# Editing an antibody against a Trypanosoma ubiquitin

The target was a putative ubiquitin from Trypanosoma: MLLKVKTVSNKVIQITSLTDDNTIAELKGKLEESEGIPGNMIRLVYQGKQLEDEKRLKDYQMSAGATFHMVVALRAGC

The starting antibody Fv, numbered sequentially along each chain, was: VH: QVQLVQSGAEVKKPGSSVKVSCKASGGTFTGYTMHWVRQAPGQGLEWIGRIDPEDGETNYNQKFKGRATITADKSTSTAYMELSSLRSEDTAVYYCARGGLYPTPNFAYWGQGTLVTVSS VL: QIQLTQSPSSLSASVGDRVTITCSASSSVISIYWYQQKPGKAPKAWIYWNSELESGVPSRFSGSGSGTDYTLTISSLQPEDFATYYCQQRYPKSTTFGGGTKVEIK

Computed backbone of the complex, before any changes:
């Protein structure tokens, strides 16, 4: 299904290789591969809630074309 | 448990092509990217390229663009790397490696390697 | 494209020594990954995201750094640690490896 991830710079990243059975961790893995950003620095927000890594996309009742917001956290020495 | 099993060693003449296979088992093939990495004798690791088996998207190290072709077959869970116009400096062990799952996003799974020898 | 320079290219050390391996990037990178490779075997994932140890990696290993300069440190070298270590960086849909550092028994 099509997922859209919007960054703070207004870049829109499209992910088409996942289904609603995939986890948020798997989405972060796709974003890391696509963008080169470590997954532990990626924070995803949907409908005002920060998404939890172990949850699946369907646990948030997402439909095709859902738009997530990505914030990249600085991670010093974690 | 994910396992990557590669095709056997090959001896090739300069100017020919080689196609190495990498069969995945024990996990989801189409959810993750497959990478190809080579290592010449006594040398370091050199990234060749990658494929996303879900949509067939490929990206190549510029050094190999035009000579390397990476493909995947979802029905057999197998990725392929073909290298054309072989030269003696292409003699190397060729590895497939799979991107990891969170929290371990690096290349967590590697094939056993395929020795390709290019000699006249 | 970013180049990774590892230093030293090889070193000899005794069991119990503290060993530090460096990885310097030609321009600033977000994160570095480390691999251990023993002769005749595929590389093993060792450290990810600069400092996170893979499962089963002994706590004597650590990773650190930021910007262009990164290190892998072994606090007290053990016989099983003699190997070649590679750093890796990742950027959009691509990656590069360092040239490797071979750690040998003195």
């Amino acid at each position: 299904m099509l997922l859209k991830v919007k960054t703070v710079s207004n870049k829109v990243i499209q992910i088409t290789s996942l289904t609603d059975d995939n986890t948020i961790a798997e989405l972060k893995g796709k974003l890391e591969e696509s963008e080169g950003i470590p997954g532990n620095m990626i924070r995803l927000v949907y409908q005002g809630k920060q998404l939890e890594d172990e949850k699946r996309l369907k646990d948030y009742q997402m439909s095709a074309g859902a738009t997530f917001h990505m914030v990249v956290a600085l991670r010093a020495g974690c | 448990q994910v396992q990557l099993v590669q095709s056997g060693a090959e001896v090739k003449k300069p100017g020919s092509s080689v196609k190495v296979s990498c069969k995945a088992s024990g996990g989801t093939f189409t959810g993750y990217t497959m990478h190809w990495v080579r290592q010449a004798p006594g040398q370091g690791l050199e990234w060749i390229g990658r494929i996303d088996p879900e949509d067939g998207e490929t990206n190549y190290n510029q050094k190999f663009k035009g000579r390397a072709t990476i493909t995947a077959d979802k029905s057999t869970s197998t990725a392929y790397m073909e290298l054309s116009s072989l030269r003696s400096e292409d003699t190397a062990v060729y590895y497939c490696a799979r991107g990891g799952l969170y929290p371990t996003p690096n290349f967590a799974y590697w094939g056993q390697g395929t020795l390709v020898t290019v000699s006249s | 494209q970013i180049q990774l320079t590892q230093s030293p290219s090889s070193l000899s050390a005794s069991v119990g020594d503290r060993v530090t391996i460096t990885c310097s990037a030609s321009s600033s990178v977000i994160s570095i990954y480390w691999y251990q490779q023993k002769p005749g075997k595929a590389p093993k994932a060792w450290i990810y995201w600069n400092s996170e140890l893979e499962s089963g990696v002994p706590s004597r290993f650590s990773g650190s750094g930021s910007g262009t300069d990164y290190t892998l440190t072994i606090s007290s070298l053990q016989p099983e640690d003699f190997a070649t270590y590679y750093c890796q960086q990742r950027y959009p849909k691509s990656t590069t490896f360092g040239g490797g550092t071979k750690v040998e028994i003195k």

All complexes were modeled and all binding outcomes predicted from them; nothing was measured.

## Heavy T33V

The first mutant carried heavy T33V, replacing a threonine that lay against target E33 and hydrogen-bonded to it. The predicted effect was neutral, and the start remained the running best. Valine kept the packing without the hydrogen bond, and heavy R50 lost its salt bridge to the same glutamate. Apparently neither bond was essential.

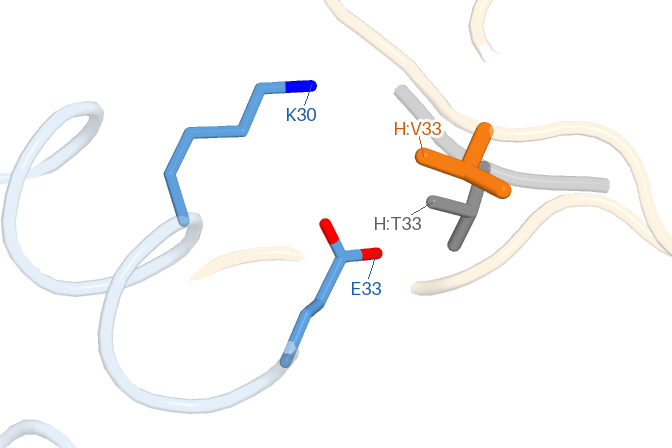
Heavy T33V beside target K30 and E33, with the old side chain gray, the new one orange and target residues blue. In every panel, a dashed line is a polar contact in that particular model; a bond that most other predictions lack is treated as absent in the text.

## Light R90A

Light R90A removed an arginine that formed a salt bridge with target E33. This mutant was expected to be a far weaker binder. It could not be placed reliably on the target, perhaps because the glutamate needed that positive partner.

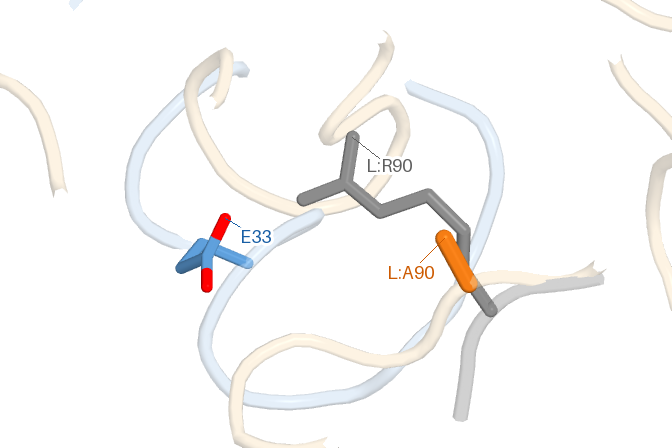
Light R90A laid onto the earlier design's pose, near target E33.

## Heavy E54D

Heavy E54D shortened an acidic side chain resting on target S17. By the model, binding was about as likely as before, and the edit was dropped. Aspartate still reached the serine, so the extra length seemed unnecessary.

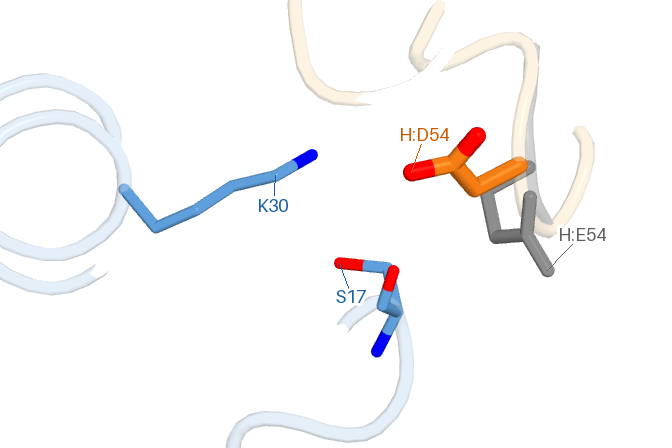
Heavy E54D with target S17 and K30.

## Heavy G31A

Heavy G31A added a methyl group where the backbone hydrogen-bonded to target K30. The edit was expected neither to help nor to hurt, and glycine stayed. Alanine only grazed the lysine, suggesting that the hydrogen bond contributed little.

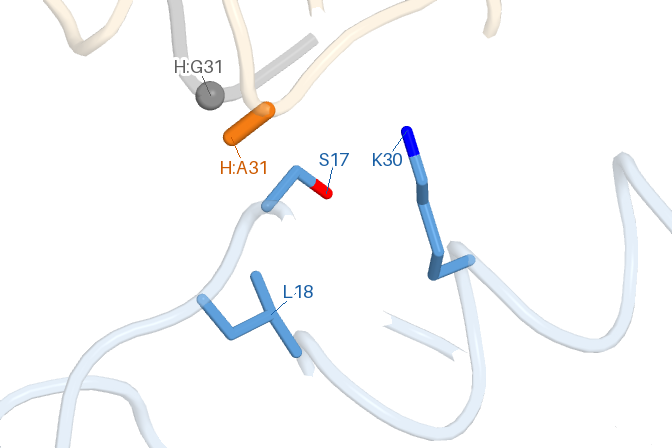
Heavy G31A near target S17, L18 and K30.

## Light E52R

Light E52R reversed the charge of a CDR-L2 residue with no consistent target contact. Predicted binding hardly moved, and the edit was left behind. Arginine hydrogen-bonded to the backbone of target G77, but a bond to a presumably mobile chain end may have been worth little.

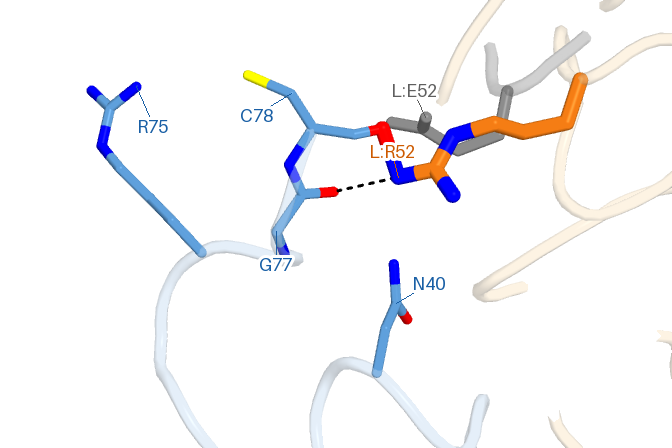
Light E52R with target N40, R75, G77 and C78.

## Light Y91H

In CDR-L3, light Y91H replaced a tyrosine that just brushed target G36. The mutant was expected to bind about equally well and was not kept. Histidine made only glancing contact with target E33, so neither ring appeared to offer much.

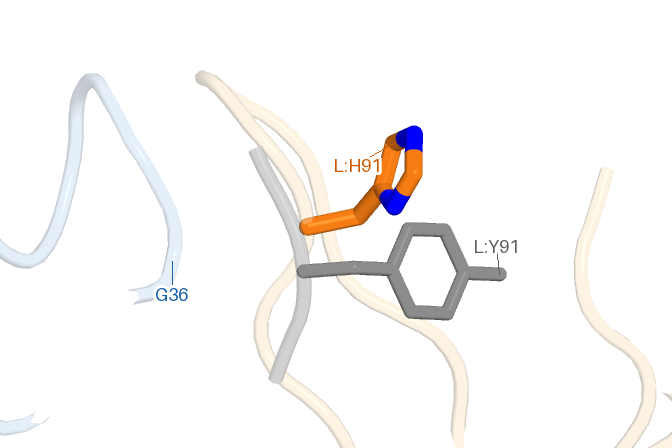
Light Y91H beside target G36.

## Heavy R50G

Heavy R50G took away an arginine that lay against target E33 and paired with its charge. The predicted effect was strongly negative. No dependable complex emerged. Since the first mutant had tolerated losing this salt bridge, the damage may have come from lost bulk or glycine's flexibility.

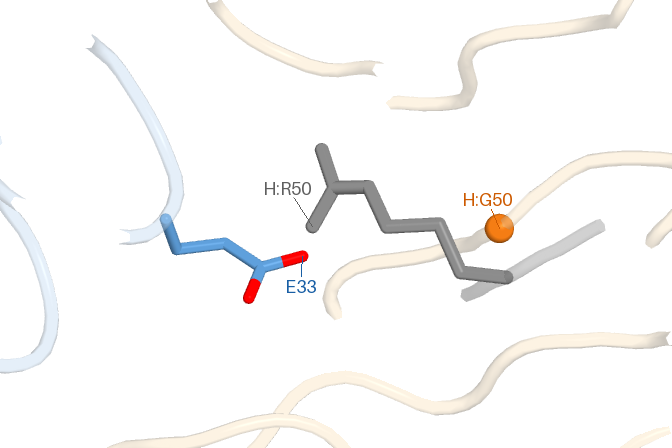
Heavy R50G beside target E33.

## Light I30L

Light I30L moved the branch point of a CDR-L1 side chain touching target P38 and M41. This edit was expected to help, and the mutant became the running best. Leucine settled against target I37 and P38, its shape probably a better match for this hydrophobic patch.

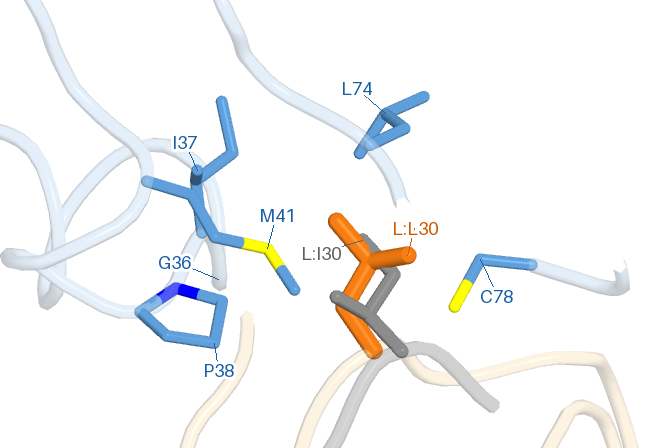
Light I30L among target residues including I37, P38 and M41.

## Heavy Y102Q and light S31L

The next mutant combined heavy Y102Q with light S31L. The tyrosine had touched target A25 and D53, hydrogen-bonding to the latter, while the serine sat against target P38. By the model, this mutant was far less likely to bind. Without a trustworthy structure or either edit alone, the cause remained unresolved.

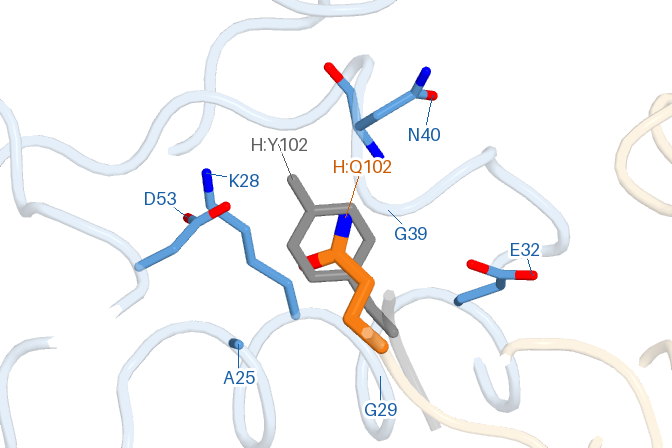
Heavy Y102Q with target residues including A25 and D53.

## Heavy T33Y

Heavy T33Y put a large ring in place of the threonine that touched and hydrogen-bonded to target E33. The edit was expected to hurt. Tyrosine contacted target K30 and E33, heavy R50 and G100 gained hydrogen bonds to that glutamate, and heavy L101 reached target E26. However, light K93 lost its backbone hydrogen bond with target E33. The ring may have pushed the interface into a poorer arrangement despite the added contacts.

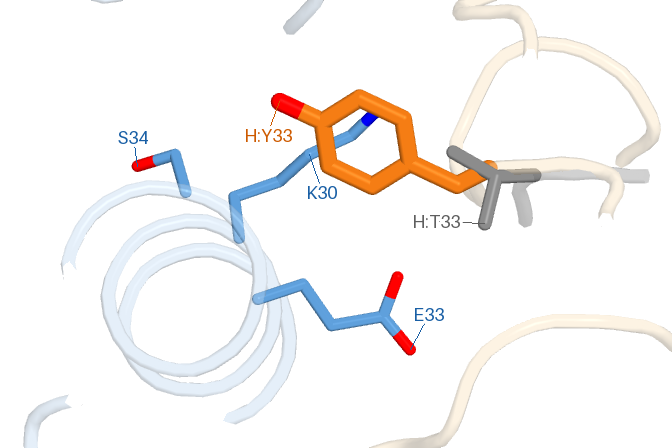
Heavy T33Y beside target K30, E33 and S34.

## Heavy T33V and light Y91T

Heavy T33V returned, this time with light Y91T. The old threonine had hydrogen-bonded to target E33, and the tyrosine had skimmed target G36. The mutant was expected to be a stronger binder, so both edits joined light I30L in the running best. Valine still lay against the glutamate and the new threonine scarcely met the glycine, leaving the gain unexplained. Valine had been neutral in the starting design, but light Y91T was never tested alone, so the credit belonged to the pair.

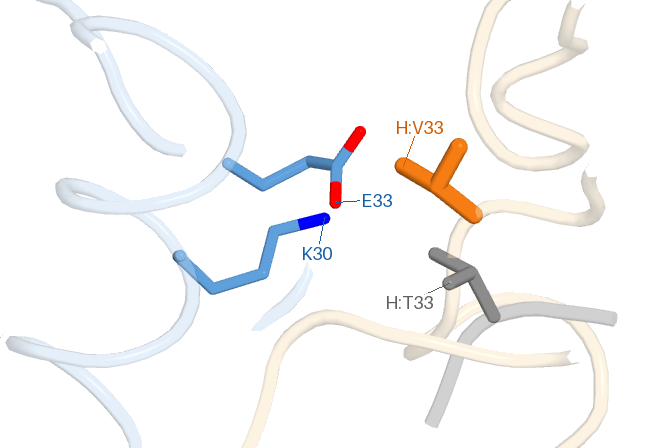
Heavy T33V with target K30 and E33.

## Light Y33M

Light Y33M replaced a tyrosine that hydrogen-bonded to target E32. Relative to the new running best, the predicted effect was negative. Methionine hardly reached the glutamate, heavy H35 lost its hydrogen bond to target E33, and light L30 lost a contact with target M41. The tyrosine probably both satisfied the acid and steadied neighboring contacts.

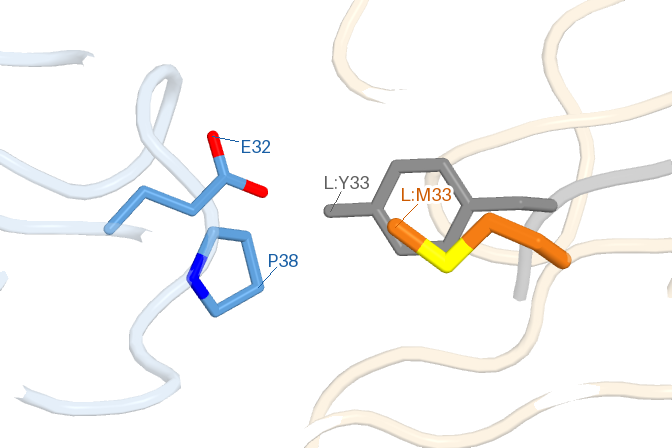
Light Y33M near target E32 and P38.

## Heavy H35G and heavy D52Y

Heavy H35G and heavy D52Y came together. The histidine had hydrogen-bonded to target E33, and the aspartate had formed a salt bridge with target K30. The pair was expected to hurt badly, and the model found no convincing placement. Lost polar partners, a cavity or crowding by tyrosine could each have contributed.

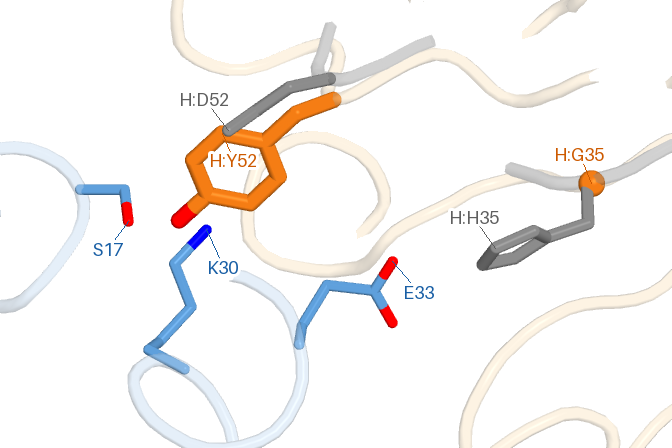
Heavy D52Y and H35G laid onto the earlier design's pose, with target S17, K30 and E33.

## Light W49L

Light W49L exchanged a tryptophan that hydrogen-bonded to target E32 and covered target P38, G39 and N40. The model made this mutant less likely to bind. Leucine touched target P38, N40 and M41, and heavy Y102 gained contacts, but light L30 slipped off target M41 and light S31 off target P38. Leucine presumably could not replace a broad ring that also donated a hydrogen bond.

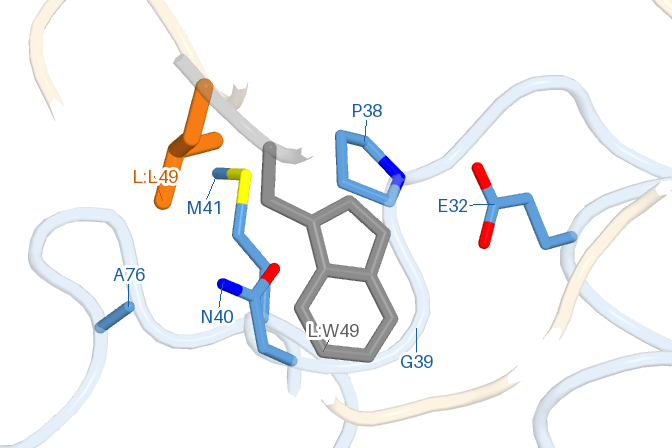
Light W49L with target residues including E32, P38, N40 and M41.

## Light R90E

Light R90E turned the arginine paired with target E33 into an acid. A much weaker binder was expected. The complex was too uncertain to read, but repulsion from target E32 and E33, on top of the lost salt bridge, was a plausible cause.

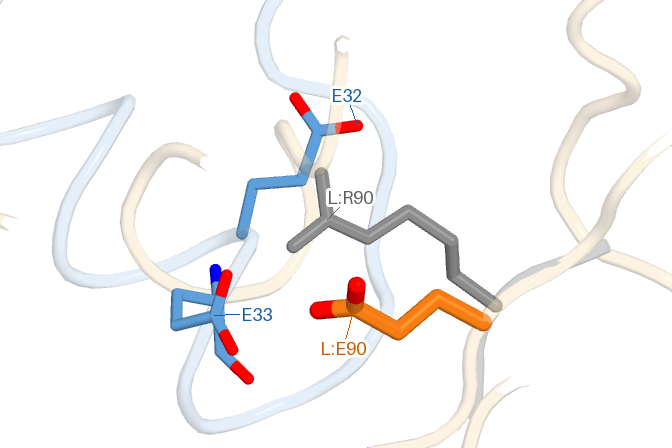
Light R90E laid onto the earlier design's pose, near target E32 and E33.

## Heavy P105R and light R90T

Heavy P105R replaced a proline resting on target E32, while light R90T removed the arginine bridging to target E33. Their joint predicted effect was negative. The new arginine touched both glutamates, forming a salt bridge and a backbone hydrogen bond with target E33, while threonine made no lasting contact. Heavy T104 reached target G29, but heavy H35 lost its hydrogen bond, and light L30 and K93 lost packing. The relocated charge may have compensated in part, since the other light R90 mutants fell further.

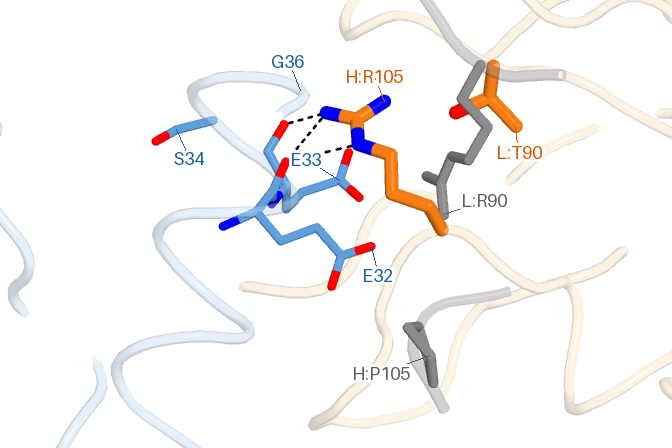
Heavy P105R and light R90T near target E32, E33 and S34, with the old binder laid onto the new pose.

## Heavy Y102R

Heavy Y102R changed a CDR-H3 tyrosine that, in the running best, leaned on target A25. This mutant was far more likely to bind, by the model, and the edit was kept. Arginine lay against target A25 and E26, heavy T104 gained a hydrogen bond to target E32, and heavy P105 added contacts with target G29 and E33. A positive charge near target E26 may have helped seat the loop along the helix, although no salt bridge appeared.

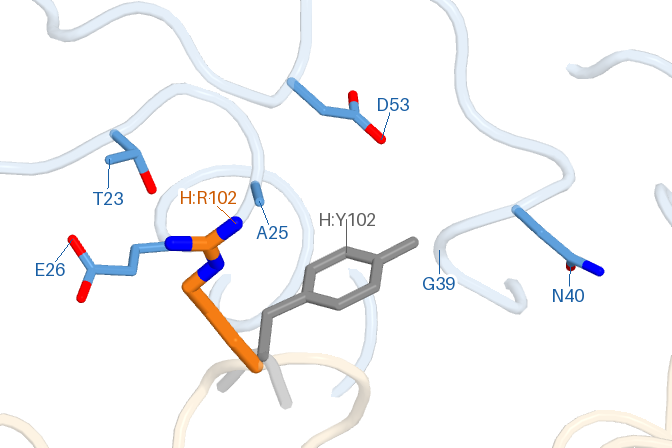
Heavy Y102R with target residues including A25, E26 and D53.

## The resulting design and the target's preferences

The best design overall carried heavy T33V and Y102R with light I30L and Y91T, and was expected to be a far stronger binder than the start: VH: QVQLVQSGAEVKKPGSSVKVSCKASGGTFTGYVMHWVRQAPGQGLEWIGRIDPEDGETNYNQKFKGRATITADKSTSTAYMELSSLRSEDTAVYYCARGGLRPTPNFAYWGQGTLVTVSS VL: QIQLTQSPSSLSASVGDRVTITCSASSSVLSIYWYQQKPGKAPKAWIYWNSELESGVPSRFSGSGSGTDYTLTISSLQPEDFATYYCQQRTPKSTTFGGGTKVEIK

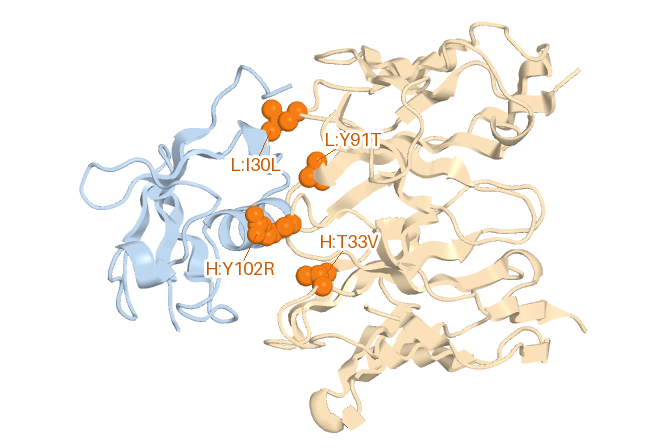
The whole final complex, with the target pale blue, the binder pale orange and side chains differing from the start as orange spheres.

The predictions favored surrounding the target's helical E32 and E33 with hydrogen-bond donors and positive charge. Light R90 and heavy H35 served target E33, while light Y33, light W49 and heavy T104 served target E32. Arginine was also preferred to glycine at heavy 50, although it was not among the final contacts.

Around that center, the model favored close packing: heavy L101, R102 and P105 along the helix, and light L30 and W49 over target I37 to M41. That meant a long, positive side chain at heavy 102, leucine at light 30, and compact valine at heavy 33 together with threonine at light 91.

Edits at heavy 31, heavy 54 and light 52 made little predicted difference. The predictions argued against removing or reversing the charge at light 90, putting a bulky ring at heavy 33, or trading the hydrogen-bonding aromatics at light 33 and 49 for purely hydrophobic side chains.